Redesigning a minibinder against an Echinococcus ephrin type-A receptor

The starting design was an 81-residue minibinder, two helices joined by a loop, lying against a largely helical, arginine-rich surface of an Echinococcus ephrin type-A receptor. All structures and binding effects here were computed rather than measured.

Target sequence, possibly a single domain: MKGPSPPEAIQGRRFSQASDVWSWGVTVWEVWSGGAEPWSGLSSDAVLAELRAGHRLAWPRTTCPRRLYQLLLATWRYSPVHRPSFEYLVERLDKVCSDANRLKQPELLYYDILF

Starting binder: NEEGLTEEEKEEKKEMLEEMLENLEAEAAEYEAEIEALEALVINSDENMYEYLDAADEVQDKLDIVEFYIERAEEKLEELQ

In silico complex, binder last:
């Protein structure tokens, strides 16, 4: 288990629902990155150093909605106990999927009058 | 090619839209910087992750509106060419 592993797995520990939450986040990132390899070219020690420095996989800004990326950041919190539950993620994803309602933007009407 | 606009009126409207775009782009950059700061807090904060996610979502709502008007203004400028 290499590039997508949480820090506890890299350090020879692992196996919690929180570790599964991290790995789910990396999988989603891979899908939205068009199958890019997480941390391409880095050794496990280099990945751990990046994570300890606060670095995470970059936002795939041309394809990935930013609200989704923000959830991925939450799944990648260093300490397993601070990561969200899958229940929270499901609820939050429902909000991300329901954002496209134009009727909730009354300021758009004002600017349409000006244009 | 609209019958209601002189060349002078088209130029005035173009200048107004360009100024509006400048202001909108500056506002978008401020919201983007705020979102980036909140994303860093999601990663690095011990206690308030959920509040930072909620705050980022609120700023994203504002950014979405600004980006819509940037696109609209760009379309209008293209129509005046």
């Amino acid at each position: 288990m290499k590039g997508p592993s949480p820090p506890e797995a890299i350090q020879g520990r692992r196996f919690s629902q929180a570790s599964d939450v991290w790995s789910w986040g990396v999988t989603v990132w891979e899908v939205w990155s068009g199958g890019a390899e997480p941390w391409s070219g880095l050794s496990s020690d280099a990945v751990l150093a990046e994570l300890r420095a606060g670095h995470r996989l970059a936002w795939p800004r041309t394809t990935c909605p930013r609200r989704l990326y923000q959830l991925l950041l939450a799944t990648w919190r260093y300490s397993p106990v601070h990561r969200p539950s899958f229940e929270y993620l499901v609820e939050r994803l429902d909000k991300v999927c329901s954002d496209a309602n134009r009727l909730k933007q009354p300021e758009l009407l004002y600017y349409d009058i000006l244009f | 090619n609209e019958e209601g606009l002189t060349e002078e009126e088209k130029e005035e409207k173009k200048e107004m839209l360009e100024e509006m775009l400048e202001n909108l782009e500056a506002e978008a950059a401020e919201y983007e910087a705020e979102i980036e700061a909140l994303e860093a807090l999601v990663i690095n904060s011990d206690e308030n992750m959920y509040e930072y996610l909620d705050a980022a979502d609120e700023v994203q709502d504002k950014l979405d509106i600004v980006e819509f008007y940037i696109e609209r203004a760009e379309e209008k400028l293209e129509e005046l060419q």

On the binder's first helix, E39 formed a salt bridge with target R66, while V42 and I43 rested on target L73. On the second, M49, Y50 and L53 covered the target around A74, P84 and Y88. Binder D54 paired with target R92, and D57, D61 and D64 gathered around target R67. Farther along, binder Y69 and its neighbours met the target's C-terminal stretch, from L108 to F115.

Round 1 put D46Y/D54F in the binder, which greatly weakened predicted binding. Binder D46 had only grazed target R77, whereas D54 had held a salt bridge to R92 that phenylalanine cannot make. The variant could not be placed reliably on the target, so the cause remained open.

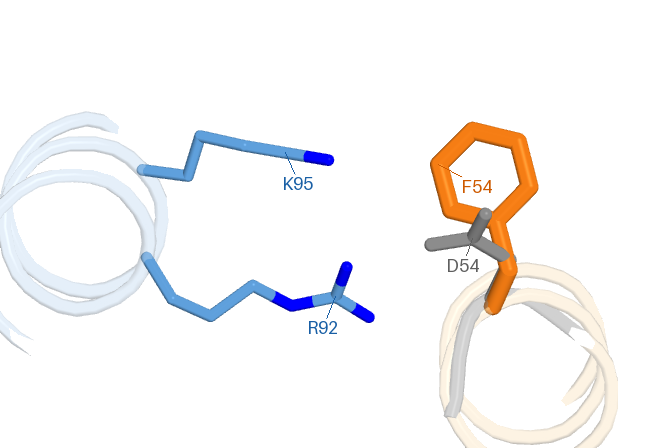
D54F, laid onto the earlier pose, with the old side chain gray, the new one orange and target R92 and K95 blue. The close-ups each come from a single predicted structure, whose polar contacts are dashed; a bond that most other predictions lack is treated as absent in the text.

With Y69F/R72G included in round 2, the binder was predicted to underperform the running best. Binder Y69 had hydrogen-bonded to the backbone of target L108; F69, lacking the hydroxyl, lay against L114 instead. G72 gave up the arginine's contact with target F115, and glycine may also have destabilized the helix.

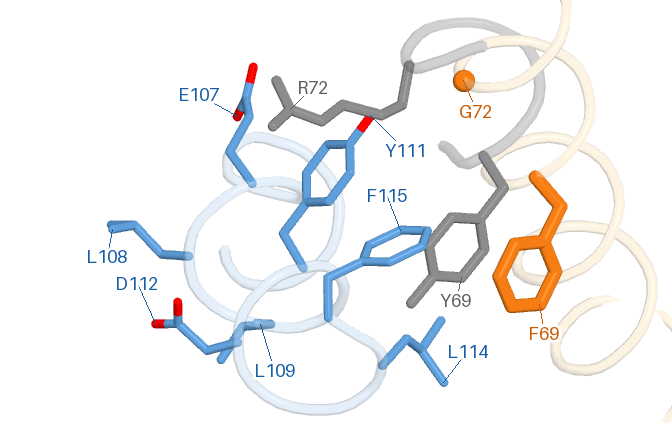
Y69F/R72G near target L108, Y111, L114 and F115.

Following M49F/I65D in round 3, modelled binding was reduced. Binder F49 met target A74, R77 and P84 as the methionine had, and position 65 stayed at the fringe, now near target R102 and K104. These contacts did not explain the loss.

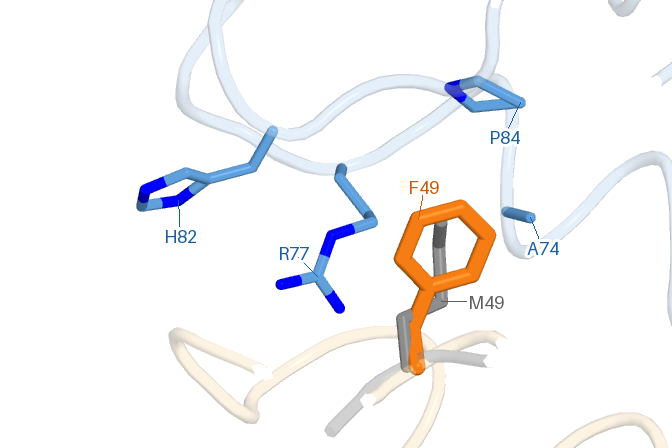
M49F among target A74, R77, H82 and P84.

When the binder took on D46G/L53F in round 4, the predicted result was a large loss of binding. Binder L53 had sat against target Q70 and Y88, and the variant had no trustworthy docked arrangement. A ring may have crowded that site, or glycine may have loosened the loop.

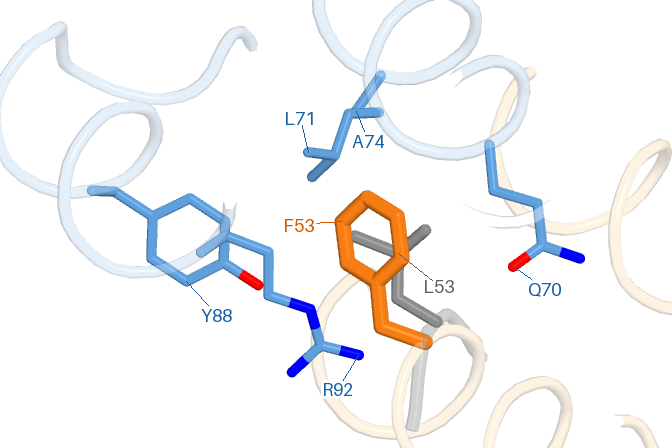
L53F beside target Q70, L71, A74, Y88 and R92.

In round 5, the modelled complex bearing D54K/K76E was about as tight as with the running best. Binder K54 lost the salt bridge to target R92, but D57 picked it up, perhaps compensating. Binder position 76 leaned on target F115 with either charge.

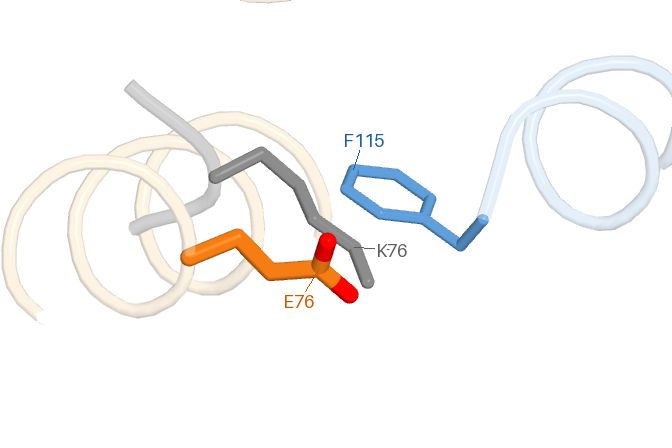
K76E beside target F115.

Round 6 tried E39D/Y69L, which sharply lowered predicted affinity. No dependable placement emerged. Binder E39 had reached target R66, Q70 and L73, and the shorter aspartate may have fallen short of them, although the simultaneous loss of the binder's Y69 ring prevented assigning blame.

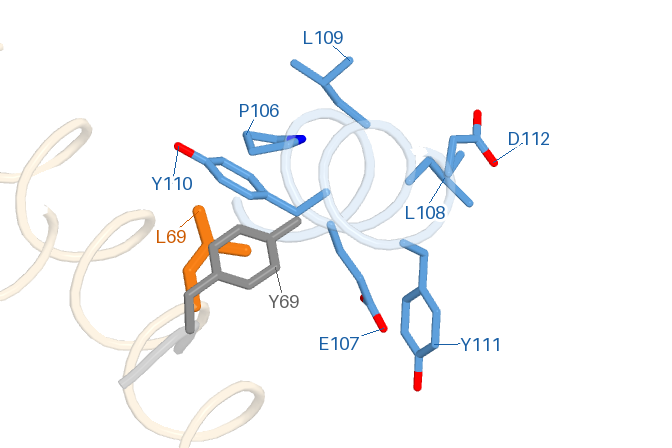
Y69L alongside target P106 through D112.

Round 7 introduced L17M/M20W, leaving predicted binding about as it was. Both binder positions kept their contact with target F115, and the larger W20 also reached Y111. Binder R72 shifted from target F115 to Y111, so the packing was rearranged without evident benefit.

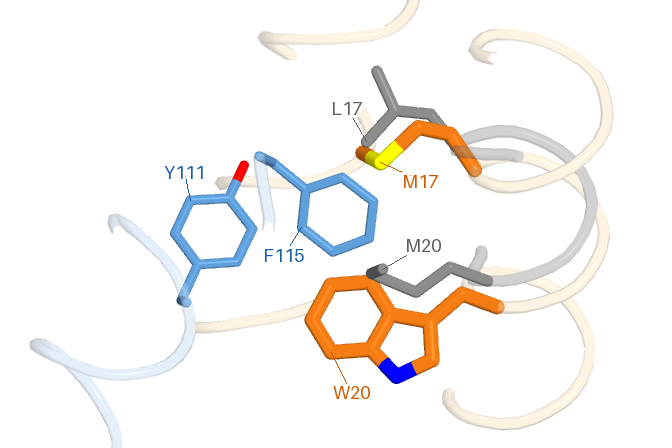
L17M/M20W with target Y111 and F115.

With Y50N/Y69M included in round 8, the binder was expected to track the running best closely. Binder N50 stayed against target Y88 and added a hydrogen bond to it. M69 surrendered the tyrosine's contacts and merely brushed target I113. Either those contacts were dispensable or gains around Y88 offset them.

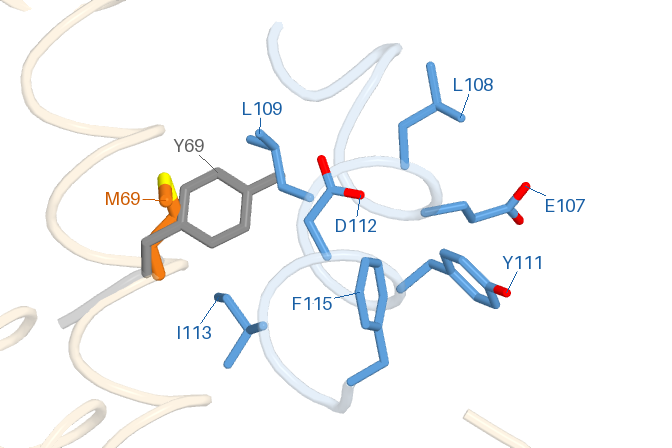
Y69M near target L108, Y111, I113 and F115.

Following D46E/Y69W in round 9, computed binding was essentially unaltered. Binder E46 kept the loop's negative charge, lightly touching target R77 and H82. W69 spread over target P106, L108, Y111 and F115 but lost the backbone hydrogen bond, and the broader ring brought no apparent advantage.

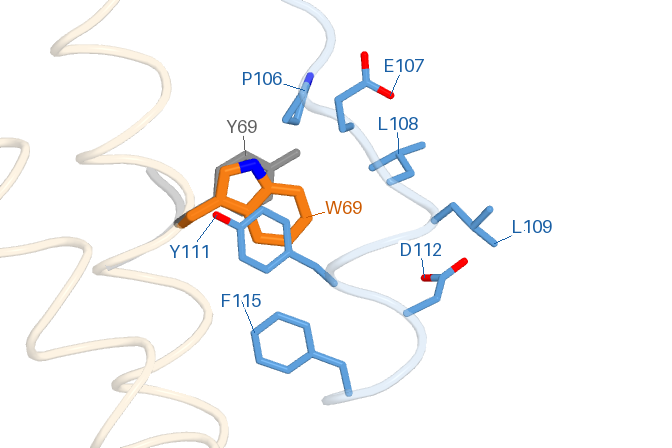
Y69W near target P106, L108, Y111 and F115.

When the binder took on M16Q/Y69R in round 10, the result was an improvement in predicted binding, and this pair was carried forward. Binder position 16 had no stable target contact before or after, while R69 abandoned the tyrosine's packing and only skimmed target L109 and D112. Attraction to the acidic D112 may have helped, as may a new contact between binder D64 and target L103, but the contacts offered no clear explanation.

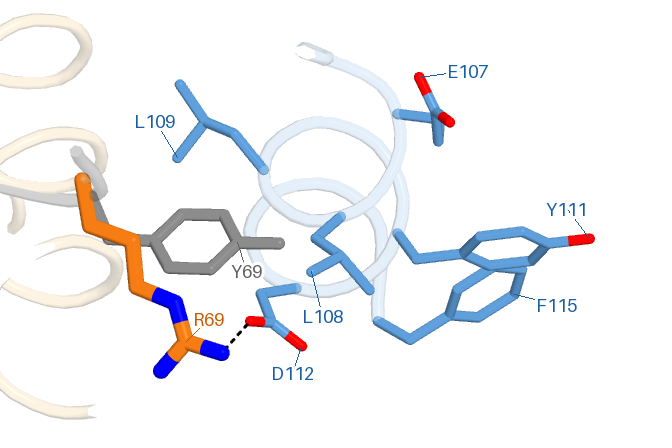
Y69R near target L108, L109, Y111 and D112.

In round 11, the modelled complex bearing E47Y/F68M was little different from the new running best. Binder E47 had grazed target R77, and F68 had rested on P106 and L109. Neither new side chain engaged the target steadily, suggesting that those contacts mattered little.

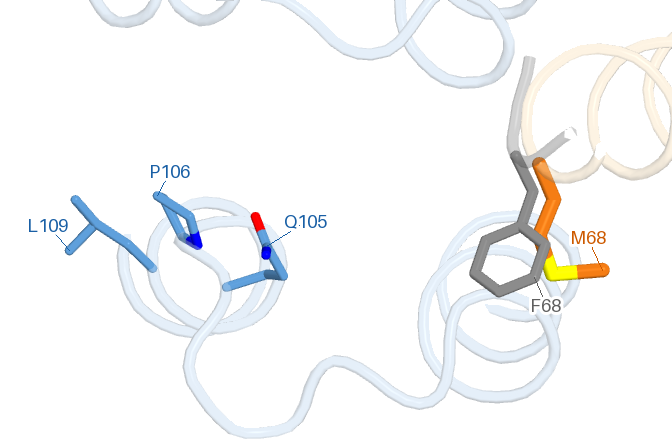
F68M near target Q105, P106 and L109.

Round 12 tried D61E/R69F, which greatly lowered predicted affinity. Binder E61 kept its charge but lost the salt bridge to target R67, and binder D57 lost its backbone hydrogen bond there too. F69 settled on target P106 and L114. The longer acid may have fitted R67 poorly, though removing binder R69 could also have been costly.

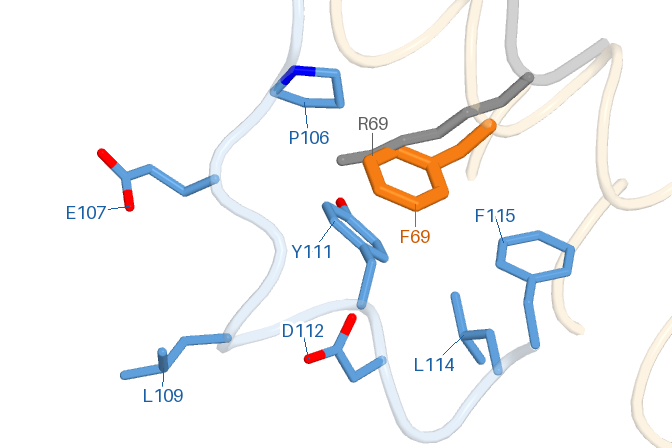
R69F near target P106, L109, D112 and L114.

Round 13 put D46E/D57L in the binder, leaving computed binding roughly unchanged. Binder E46 again made only light contact. L57 traded salt bridges with target R67 and K95 for packing against R67, but also removed a negative charge close to target D99. Those effects may have cancelled.

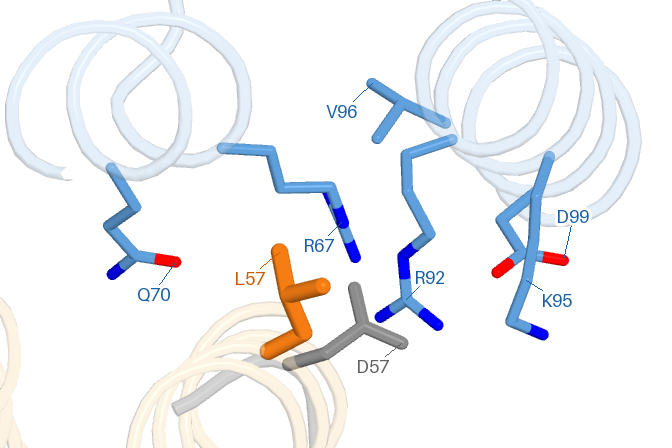
D57L among target R67, R92, K95 and D99.

With I43A/Y50K included in round 14, the binder was predicted to outbind the running best, and both replacements were kept. Binder A43 retained target L73 but released R56, while neighbouring N44 gained hydrogen bonds to target R56 and the backbone of G54. The smaller side chain plausibly let N44 approach. Binder K50 lay against target Y88 as the tyrosine had. Neither replacement was tested alone, so the gain belonged to the pair.

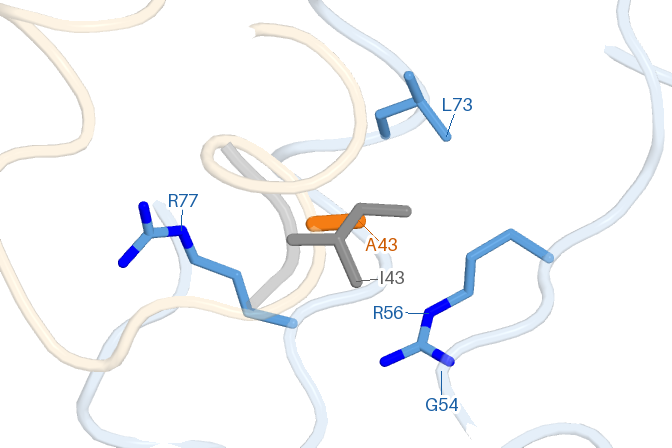
I43A beside target G54, R56, L73 and R77.

Following S45E/D46L in round 15, predicted binding was severely reduced. In the running best, binder S45 hydrogen-bonded to target R77, and D46 met H82 through packing and a backbone hydrogen bond. The variant could not be positioned with confidence; a longer residue at 45 or a hydrophobic one at 46 may have upset this polar loop.

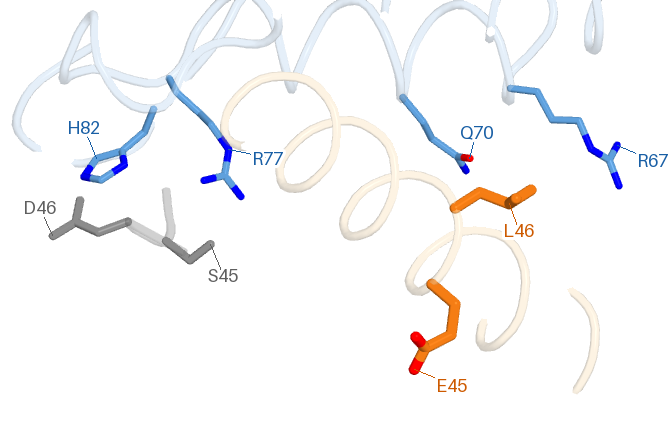
S45E/D46L, laid onto the earlier pose, with target R67, Q70, R77 and H82.

When the binder took on I35G/F68A in round 16, the predicted result was no real change in binding. Binder G35 lost most of the isoleucine's contact with target R66. Meanwhile A68 touched target L108, where F68 had lacked a steady partner, and binder M20 regained F115, possibly balancing the loss.

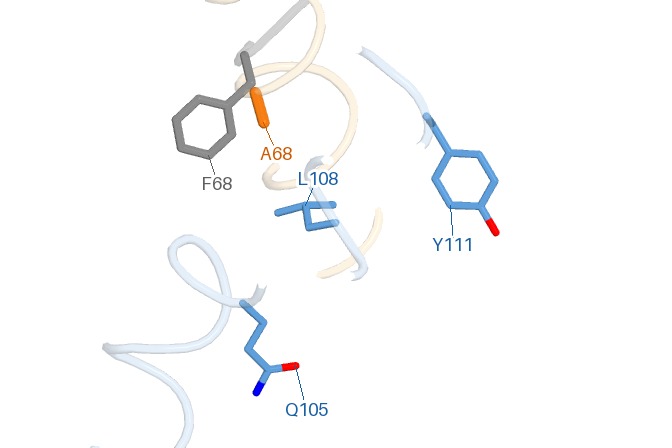
F68A near target Q105, L108 and Y111.

In round 17, the modelled complex bearing L24W/Q60L was likely no tighter or looser than with the running best. Binder W24 just reached target Y110 from a previously unengaged position. L60 kept the glutamine's contact with target R67 and added R66, which also gained a salt bridge from binder E32. The contacts did not show why these additions brought nothing.

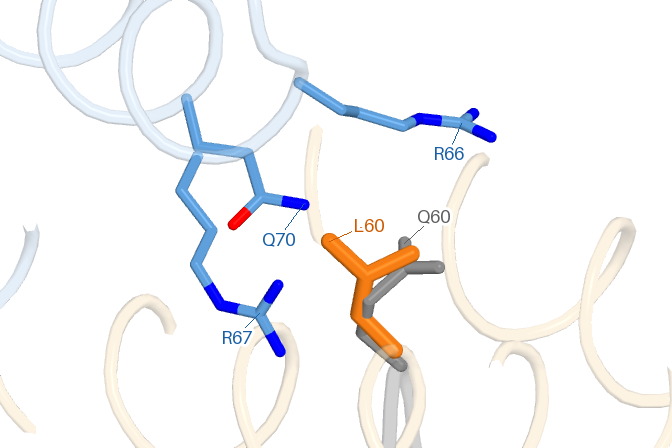
Q60L beside target R66, R67 and Q70.

The overall best was the round 14 design, carrying M16Q/I43A/Y50K/Y69R. It was predicted to bind far better than the start, with a confidently modelled interface.

Final binder: NEEGLTEEEKEEKKEQLEEMLENLEAEAAEYEAEIEALEALVANSDENMKEYLDAADEVQDKLDIVEFRIERAEEKLEELQ

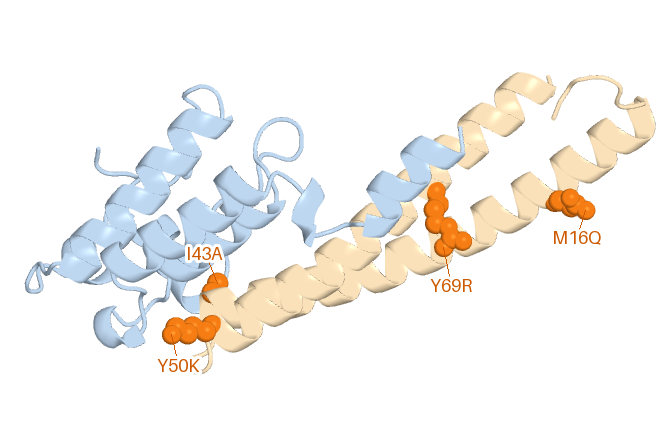
The final complex, with the target pale blue, the binder pale orange and side chains that differ from the start as orange spheres.

The predictions favored a binder anchored by its loop and the adjoining helical stretches. Acids answered the target's arginines: binder E39 faced R66, D54 faced R92, and D57, D61 and D64 faced R67, though 54 and 57 each gave up their acid in one pairing without net cost. Hydrophobic V42, M49 and L53 covered target L73, A74, P84 and Y88. A small residue at binder 43, together with lysine at 50, was favored, with polar N44, S45 and D46 engaging target R56, R77 and H82. Arginine at binder 69 was favored alongside glutamine at 16, whereas larger aromatics against the target's C-terminal stretch offered no predicted gain.

The cautions all came from paired replacements and so remained tentative. The predictions favored keeping binder 46 acidic, since glutamate was tolerated while tyrosine, glycine and leucine each accompanied a large loss. They also argued against changing the acid's length at 39 or 61, and against glutamate at 45, aspartate at 65, glycine at 72, or phenylalanine at 49, 53, 54 or 69.